# Side-chain swaps in a minibinder against a Bdellovibrio KH domain protein

The target was a KH domain-containing protein from an unclassified Bdellovibrio, and the sequence used may represent just one of its domains. The binding site was a largely helical surface, with hydrophobic side chains bordered by lysines, arginines and loops.

Target sequence: MSDFGKLNVVKVRKNVSSESSFDRSNNTDVEVSPEVQQVIREETCQLLELLIRRMVPDENEVSVSYFKGERTTVYKVDCSKNNFSYILGKQGKTIDALRKVISTITIRNGFRSVIEIPYF

Starting binder, 75 residues: DQEEEEEEEEEEDKRLYEILKELMREAAQQGDEEALSDLLIILKSLAKSSGNPEFIELVEELEEMLEEMKKKKKQ

Computed backbone of the complex, before any changes:
Amino acid sequence: MSDFGKLNVVKVRKNVSSESSFDRSNNTDVEVSPEVQQVIREETCQLLELLIRRMVPDENEVSVSYFKGERTTVYKVDCSKNNFSYILGKQGKTIDALRKVISTITIRNGFRSVIEIPYF
Amino acid sequence: DQEEEEEEEEEEDKRLYEILKELMREAAQQGDEEALSDLLIILKSLAKSSGNPEFIELVEELEEMLEEMKKKKKQ
């Protein structure tokens, strides 16, 4: 039952009742376990891709991948030249906003993010 | 690969809508006008490009949130 179409972990982080069944200890409050971070990393990649695809004229020419570093994940946006200016927005404001929103999600989950876009 | 699923695209839009709405609520709860302004930029771009009326609805909701936050603070 892969329910990525239903409000995924990226969203429900706070209201999850303490699932720490048994003694698996909530010392870190489970908000930064590596397994949860990986789920968030992947879902954030999908979110970024969805956002960008909805912003550009040729949505099928946009893809996002990531490279995981130790405390930073680099999200690499790949797009065609026709889509590039839409991702930037006027004076770079759209990509700047995207970076800040994505950073908000990743920082809450214990890692930092960088978004890289191509230059033409 | 058969993209036999416009159903998947609709599901993705629904997911995006829900995530954006939650991000708006969280930023408003924290009083983070800067985060709301960033979300507004994103939502306006989405609304222009997709034409999806739900994103237009979110733009209007977010603008209302920002106006109310500015009135309440009255710096």
């Amino acid at each position: 039952m892969s329910d990525f179409g239903k409000l995924n972990v990226v969203k429900v982080r706070k209201n999850v009742s303490s699932e720490s069944s048994f003694d698996r200890s909530n010392n870190t409050d489970v908000e930064v376990s590596p397994e949860v971070q990986q789920v968030i990393r992947e879902e954030t990649c999908q979110l970024l891709e969805l956002l960008i695809r909805r912003m550009v004229p040729d949505e099928n020419e946009v893809s996002v991948s990531y490279f995981k570093g130790e405390r930073t994940t680099v999200y690499k946006v790949d797009c065609s030249k026709n889509n590039f200016s839409y991702i930037l927005g006027k004076q770079g404001k759209t990509i700047d906003a995207l970076r800040k929103v994505i950073s908000t999600i990743t920082i809450r989950n214990g890692f930092r993010s960088v978004i890289e876009i191509p230059y033409f | 690969d058969q993209e036999e699923e416009e159903e998947e695209e609709e599901e993705e839009d629904k997911r995006l809508y829900e995530i954006l709405k939650e991000l708006m609520r969280e930023a408003a709860q924290q009083g983070d006008e800067e985060a709301l302004s960033d979300l507004l930029i994103i939502l306006k771009s989405l609304a222009k490009s997709s034409g999806n009326p739900e994103f237009i609805e979110l733009v209007e909701e977010l603008e209302e949130m920002l106006e109310e936050m500015k009135k309440k603070k009255k710096q």

All structures and outcomes here were computed, and none was measured in an assay. A script chose the swaps, and each mutant was built on and compared with the incumbent, the best design up to that point.

In the starting model, binder helix 1 laid L16, I19 and L20 against a patch formed by target L47, L50 and L51, while binder E9 and D13 made salt bridges to target R54. On helix 2, binder L39, I42 and L46 covered a patch that included target M55, A97, L98 and V101.

## The helices around target R54

The L16F mutant was predicted to bind the target far less avidly than the incumbent. Binder L16 had nestled against target L50, L51 and R54, and with phenylalanine there the binder could not be placed reliably. A rigid aromatic ring may have been too bulky for a space that suited leucine.

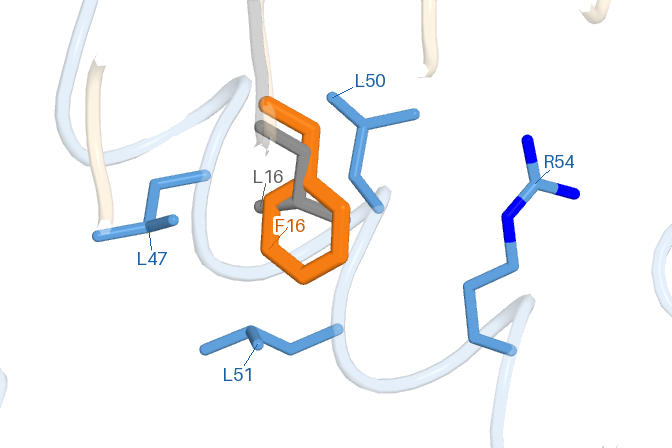
Binder swap L16F beside target L47, L50, L51 and R54, with the old side chain gray, the new one orange and target residues blue. Here and below, any dashes link polar atoms that lie close in one sampled model; the discussion ignores those that don't recur across predictions.

The L46Q swap compromised predicted affinity for the target. Binder L46 had rested on target R54 and M55, whereas glutamine lay against L51 and R54 and hydrogen-bonded to the latter. The binder shifted: its D32 and A35 reached target K100, and its S49 left target M55 for the backbone of R54. The new polar contacts apparently did not repay the loss of hydrophobic cover over M55.

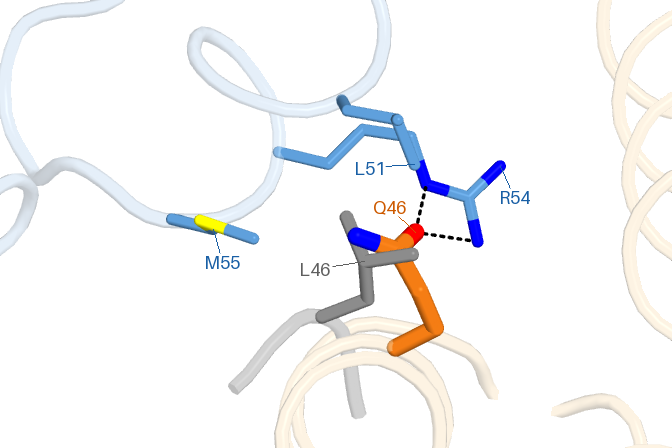
Binder swap L46Q with target L51, R54 and M55.

With E11K+D13F introduced, the binder's computed affinity fell sharply. Binder E11 had made no lasting target contact, while D13 had formed a salt bridge with target R54. Losing that bridge was a plausible cause, but the mutant gave no trustworthy model of the complex, and the two swaps were not separated.

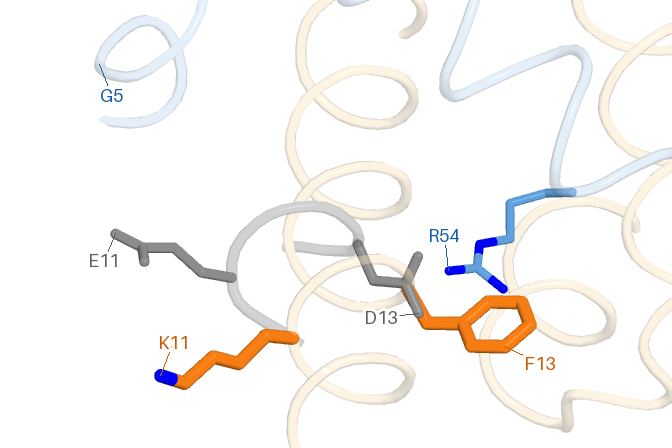
Binder swaps E11K+D13F with target G5 and R54.

E18D was expected to leave the strength of the complex essentially unchanged. Neither glutamate nor the shorter aspartate at binder position 18 engaged the target consistently, and the charge was conserved. The starting design remained the incumbent.

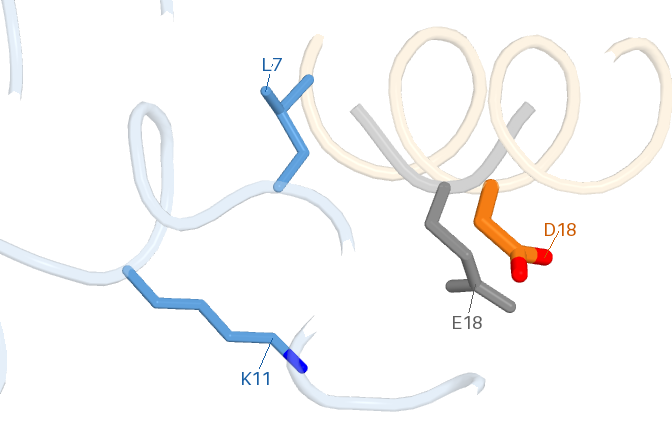
Binder swap E18D with target L7 and K11.

## The helix ends near target R108 and M55

The Q30E+S49R mutant was predicted to bind far more avidly than the incumbent, and both swaps were carried forward. Binder Q30 had only grazed target R108, whereas glutamate formed salt bridges with target R13 and R108. Binder S49 had touched target M55 and hydrogen-bonded to its backbone. Arginine gave up that bond but stretched across target M55, V56, P57 and Y86. Charge pairing and broader packing could each have helped, and neither swap was tested alone.

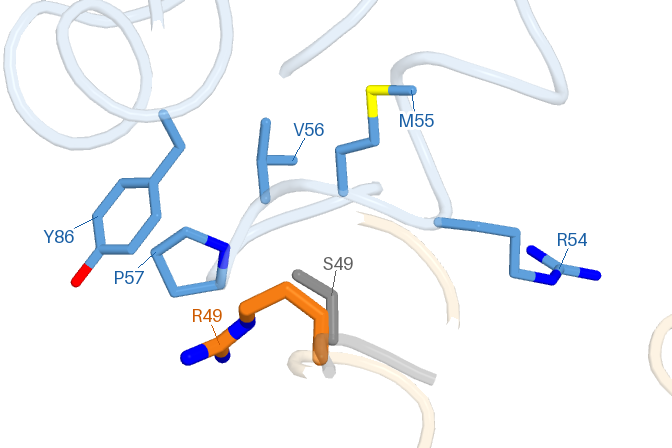
Binder swap S49R with target R54, M55, V56, P57 and Y86.

## Helix 1 and the binder's N-terminus

The R15H swap left modelled affinity about where it was and was not kept. Binder R15 had brushed target F4, and histidine made no persistent contact. So marginal a contact probably contributed little.

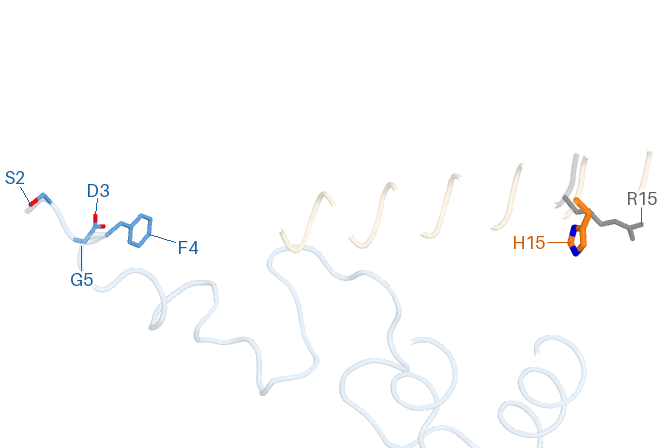
Binder swap R15H with target S2, D3, F4 and G5.

With D1S introduced, predicted affinity rose, and this mutant became the incumbent. The swap removed a negative charge from the binder's very acidic N-terminus. Neither residue held a contact with the target, so the contacts did not explain the gain.

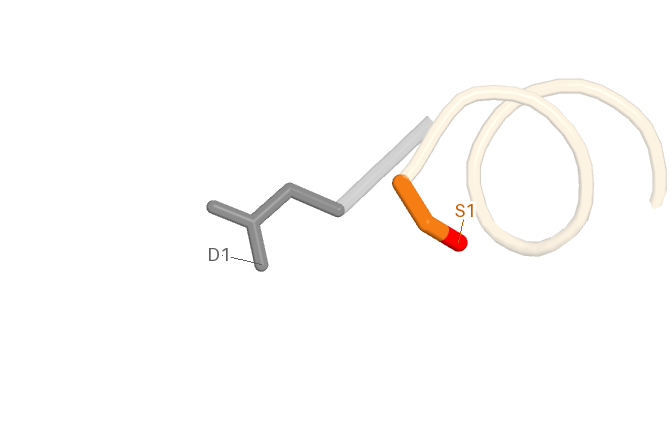
Binder swap D1S, with no target residue near enough to be drawn.

D13I was expected to weaken the complex greatly. The salt bridge from binder D13 to target R54 disappeared, and isoleucine found no stable partner. Binder E9 and L16 picked up contacts with R54, including a salt bridge from E9, but these evidently did not compensate. This suggested that R54 needed a polar partner specifically at binder position 13.

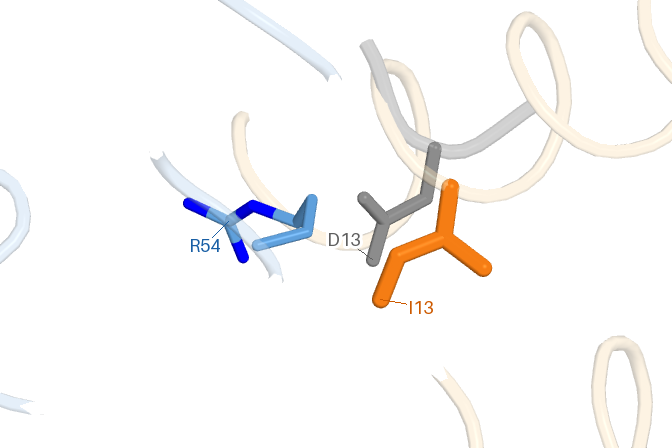
Binder swap D13I with target R54.

The R15F mutant was predicted to bind about as well as the incumbent, which stayed in place. In that design, binder R15 lay against target F4 and G5, while phenylalanine settled on target L47 and L50 instead. The ring found suitably hydrophobic neighbors, but seemingly just traded one modest contact for another.

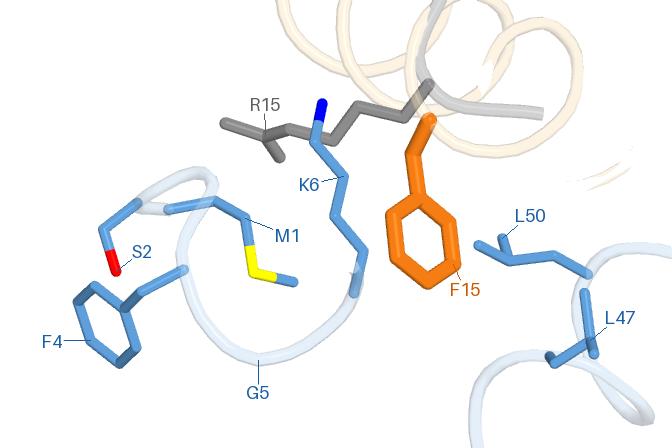
Binder swap R15F with target M1, S2, F4, G5, K6, L47 and L50.

The L23K swap spared predicted affinity without improving it and was dropped. Binder L23 had been at the edge of contact with target V101. Lysine leaned on target I105, presumably through its hydrocarbon stem, while binder I19 lost contact with target L7. The gain and loss may have cancelled.

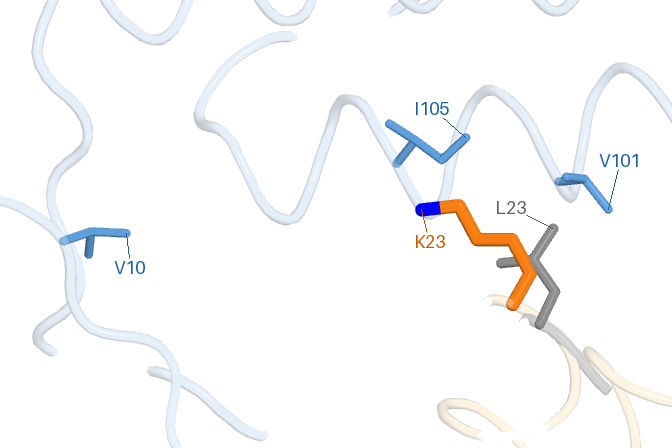
Binder swap L23K with target V10, V101 and I105.

With D13Y introduced, modelled affinity fell steeply. Tyrosine lay against target R54, as binder L16 now did too, and binder E9 no longer sat near the like-charged target E59. The salt bridge from position 13 was gone, however. Packing a large ring against the arginine appeared to be a poor substitute for a short polar side chain bonded to it.

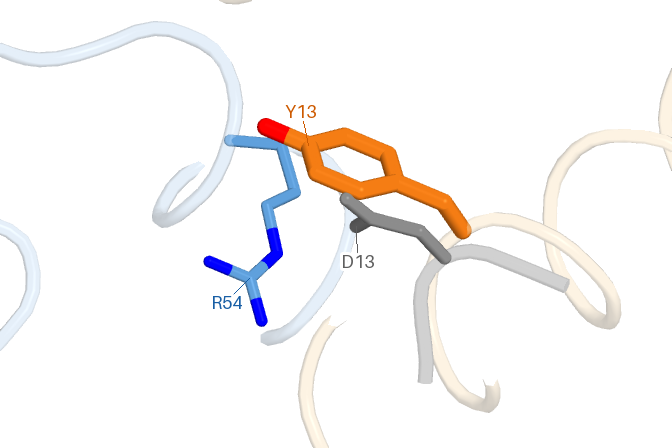
Binder swap D13Y with target R54.

E12Q+E18L was expected to leave the complex about as stable as before, and neither swap was retained. Glutamine at binder position 12 stayed on target L50 but lost the salt bridge that E12 made to target R54 in the incumbent. R54 gained packing from binder L16 and a hydrogen bond from binder S50, which may have offset the loss. Binder position 18 remained out of steady contact.

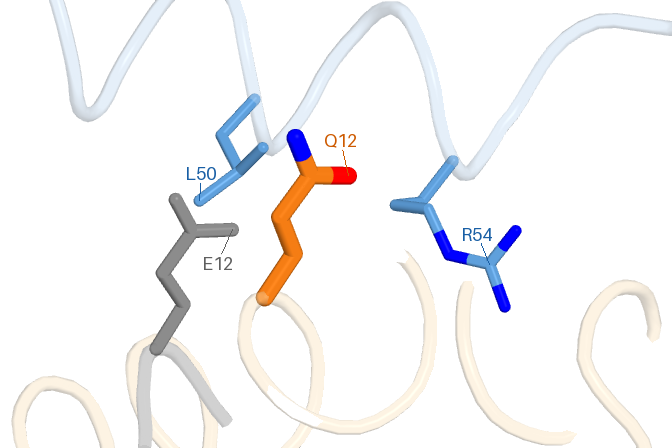
Binder swap E12Q with target L50 and R54.

## Contacts with target R108, K100 and R54

The E30D mutant was predicted to bind about as avidly as the incumbent, so E30 stayed. Both acids formed a salt bridge with target R108, whose long, flexible side chain could probably accommodate the shorter partner.

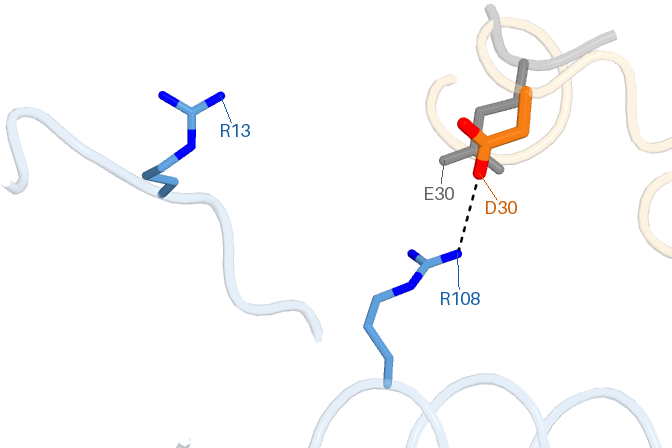
Binder swap E30D with target R13 and R108.

The E26D+L46Q pair severely compromised computed affinity. Aspartate at binder position 26 preserved the salt bridge to target R108. Glutamine at 46 hydrogen-bonded to target R54 but gave up the leucine's packing on target L51 and M55. Binder L16 and R49 also gained contact with R54, while losing target L50 and M55 respectively. The eroded hydrophobic packing echoed the earlier result for L46Q alone, although a contribution from E26D could not be excluded.

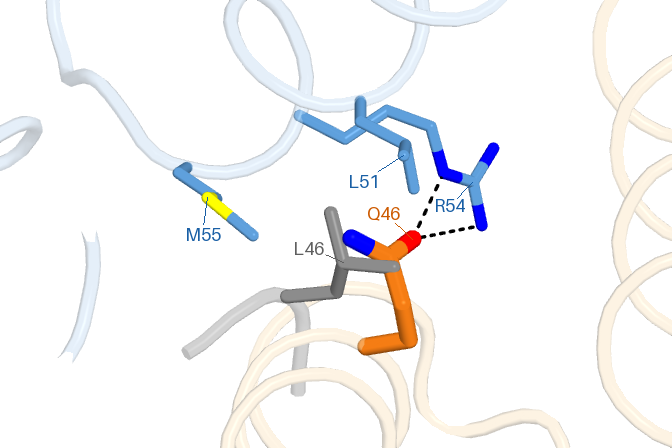
Binder swap L46Q, from E26D+L46Q, with target L51, R54 and M55.

With E34Q introduced, predicted affinity held steady, and the incumbent was unchanged. Binder E34 had formed a salt bridge with target K100, which glutamine hardly reached. Salt bridges exposed to water often add little net stability, and this may have been such a case.

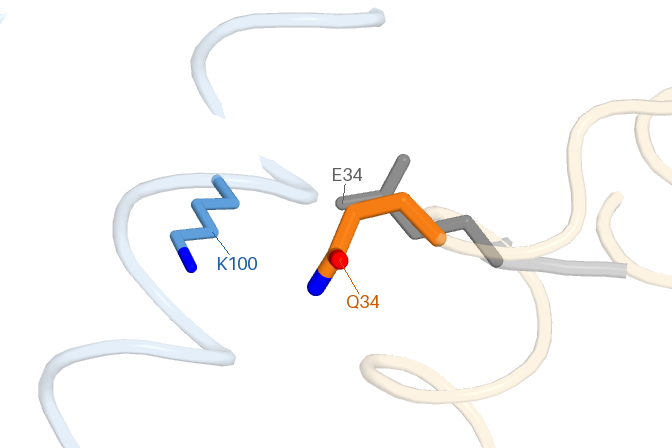
Binder swap E34Q with target K100.

E26Q was expected to strengthen the complex, and it was adopted. Binder E26 had paired with target R108 through a salt bridge. Glutamine held on to R108 by a hydrogen bond and added another to the backbone of target V10. An amide can donate as well as accept hydrogen bonds, and it costs less to shield from water than a carboxylate, which may explain its advantage beside this loop.

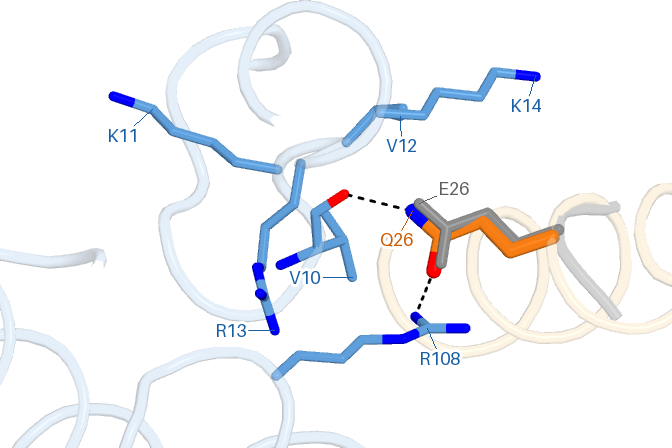
Binder swap E26Q with target V10, K11, V12, R13, K14 and R108.

The D13N mutant was predicted to bind about as well as the incumbent and was not carried forward. Asparagine replaced the salt bridge to target R54 with a hydrogen bond, and binder R49 gained contact with R54. Set beside the isoleucine and tyrosine results, this implied that a compact polar partner for R54 mattered more than the negative charge itself.

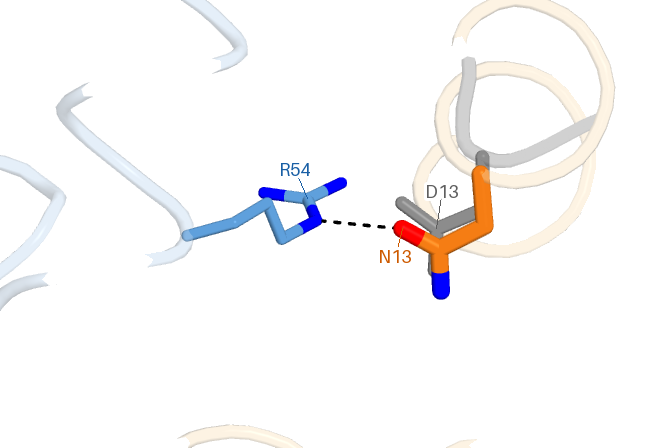
Binder swap D13N with target R54.

## The whole interface

The best design carried D1S+E26Q+Q30E+S49R. It was predicted to bind far better than the starting design, and its interface was modelled with confidence.

Final binder: SQEEEEEEEEEEDKRLYEILKELMRQAAQEGDEEALSDLLIILKSLAKRSGNPEFIELVEELEEMLEEMKKKKKQ

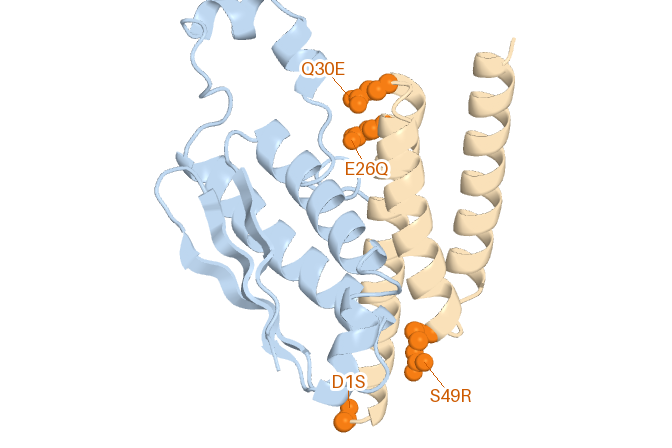
The final complex, with the target pale blue, the binder pale orange and side chains that differ from the start shown as orange spheres.

The predictions favored an aliphatic center, with binder L16 on target L51 and binder L46 on target L51, R54 and M55. Binder I19, L20, L39 and I42 extended this hydrophobic surface, though they were never varied. Beside it, binder position 13 needed a short polar side chain, aspartate or asparagine, able to bond to target R54.

Toward the edges, the models preferred glutamine at binder position 26, linking target R108 and the V10 backbone. They also favored the combination of an acid at binder position 30, facing target R108, and arginine at 49, lying over target M55 and P57. Serine at binder position 1 helped for no visible reason, while positions 12, 15, 18, 23 and 34 tolerated the swaps tried without gaining from them.

The changes to avoid, by these predictions, were phenylalanine at binder position 16, glutamine in place of the leucine at 46, and hydrophobic or aromatic side chains at 13.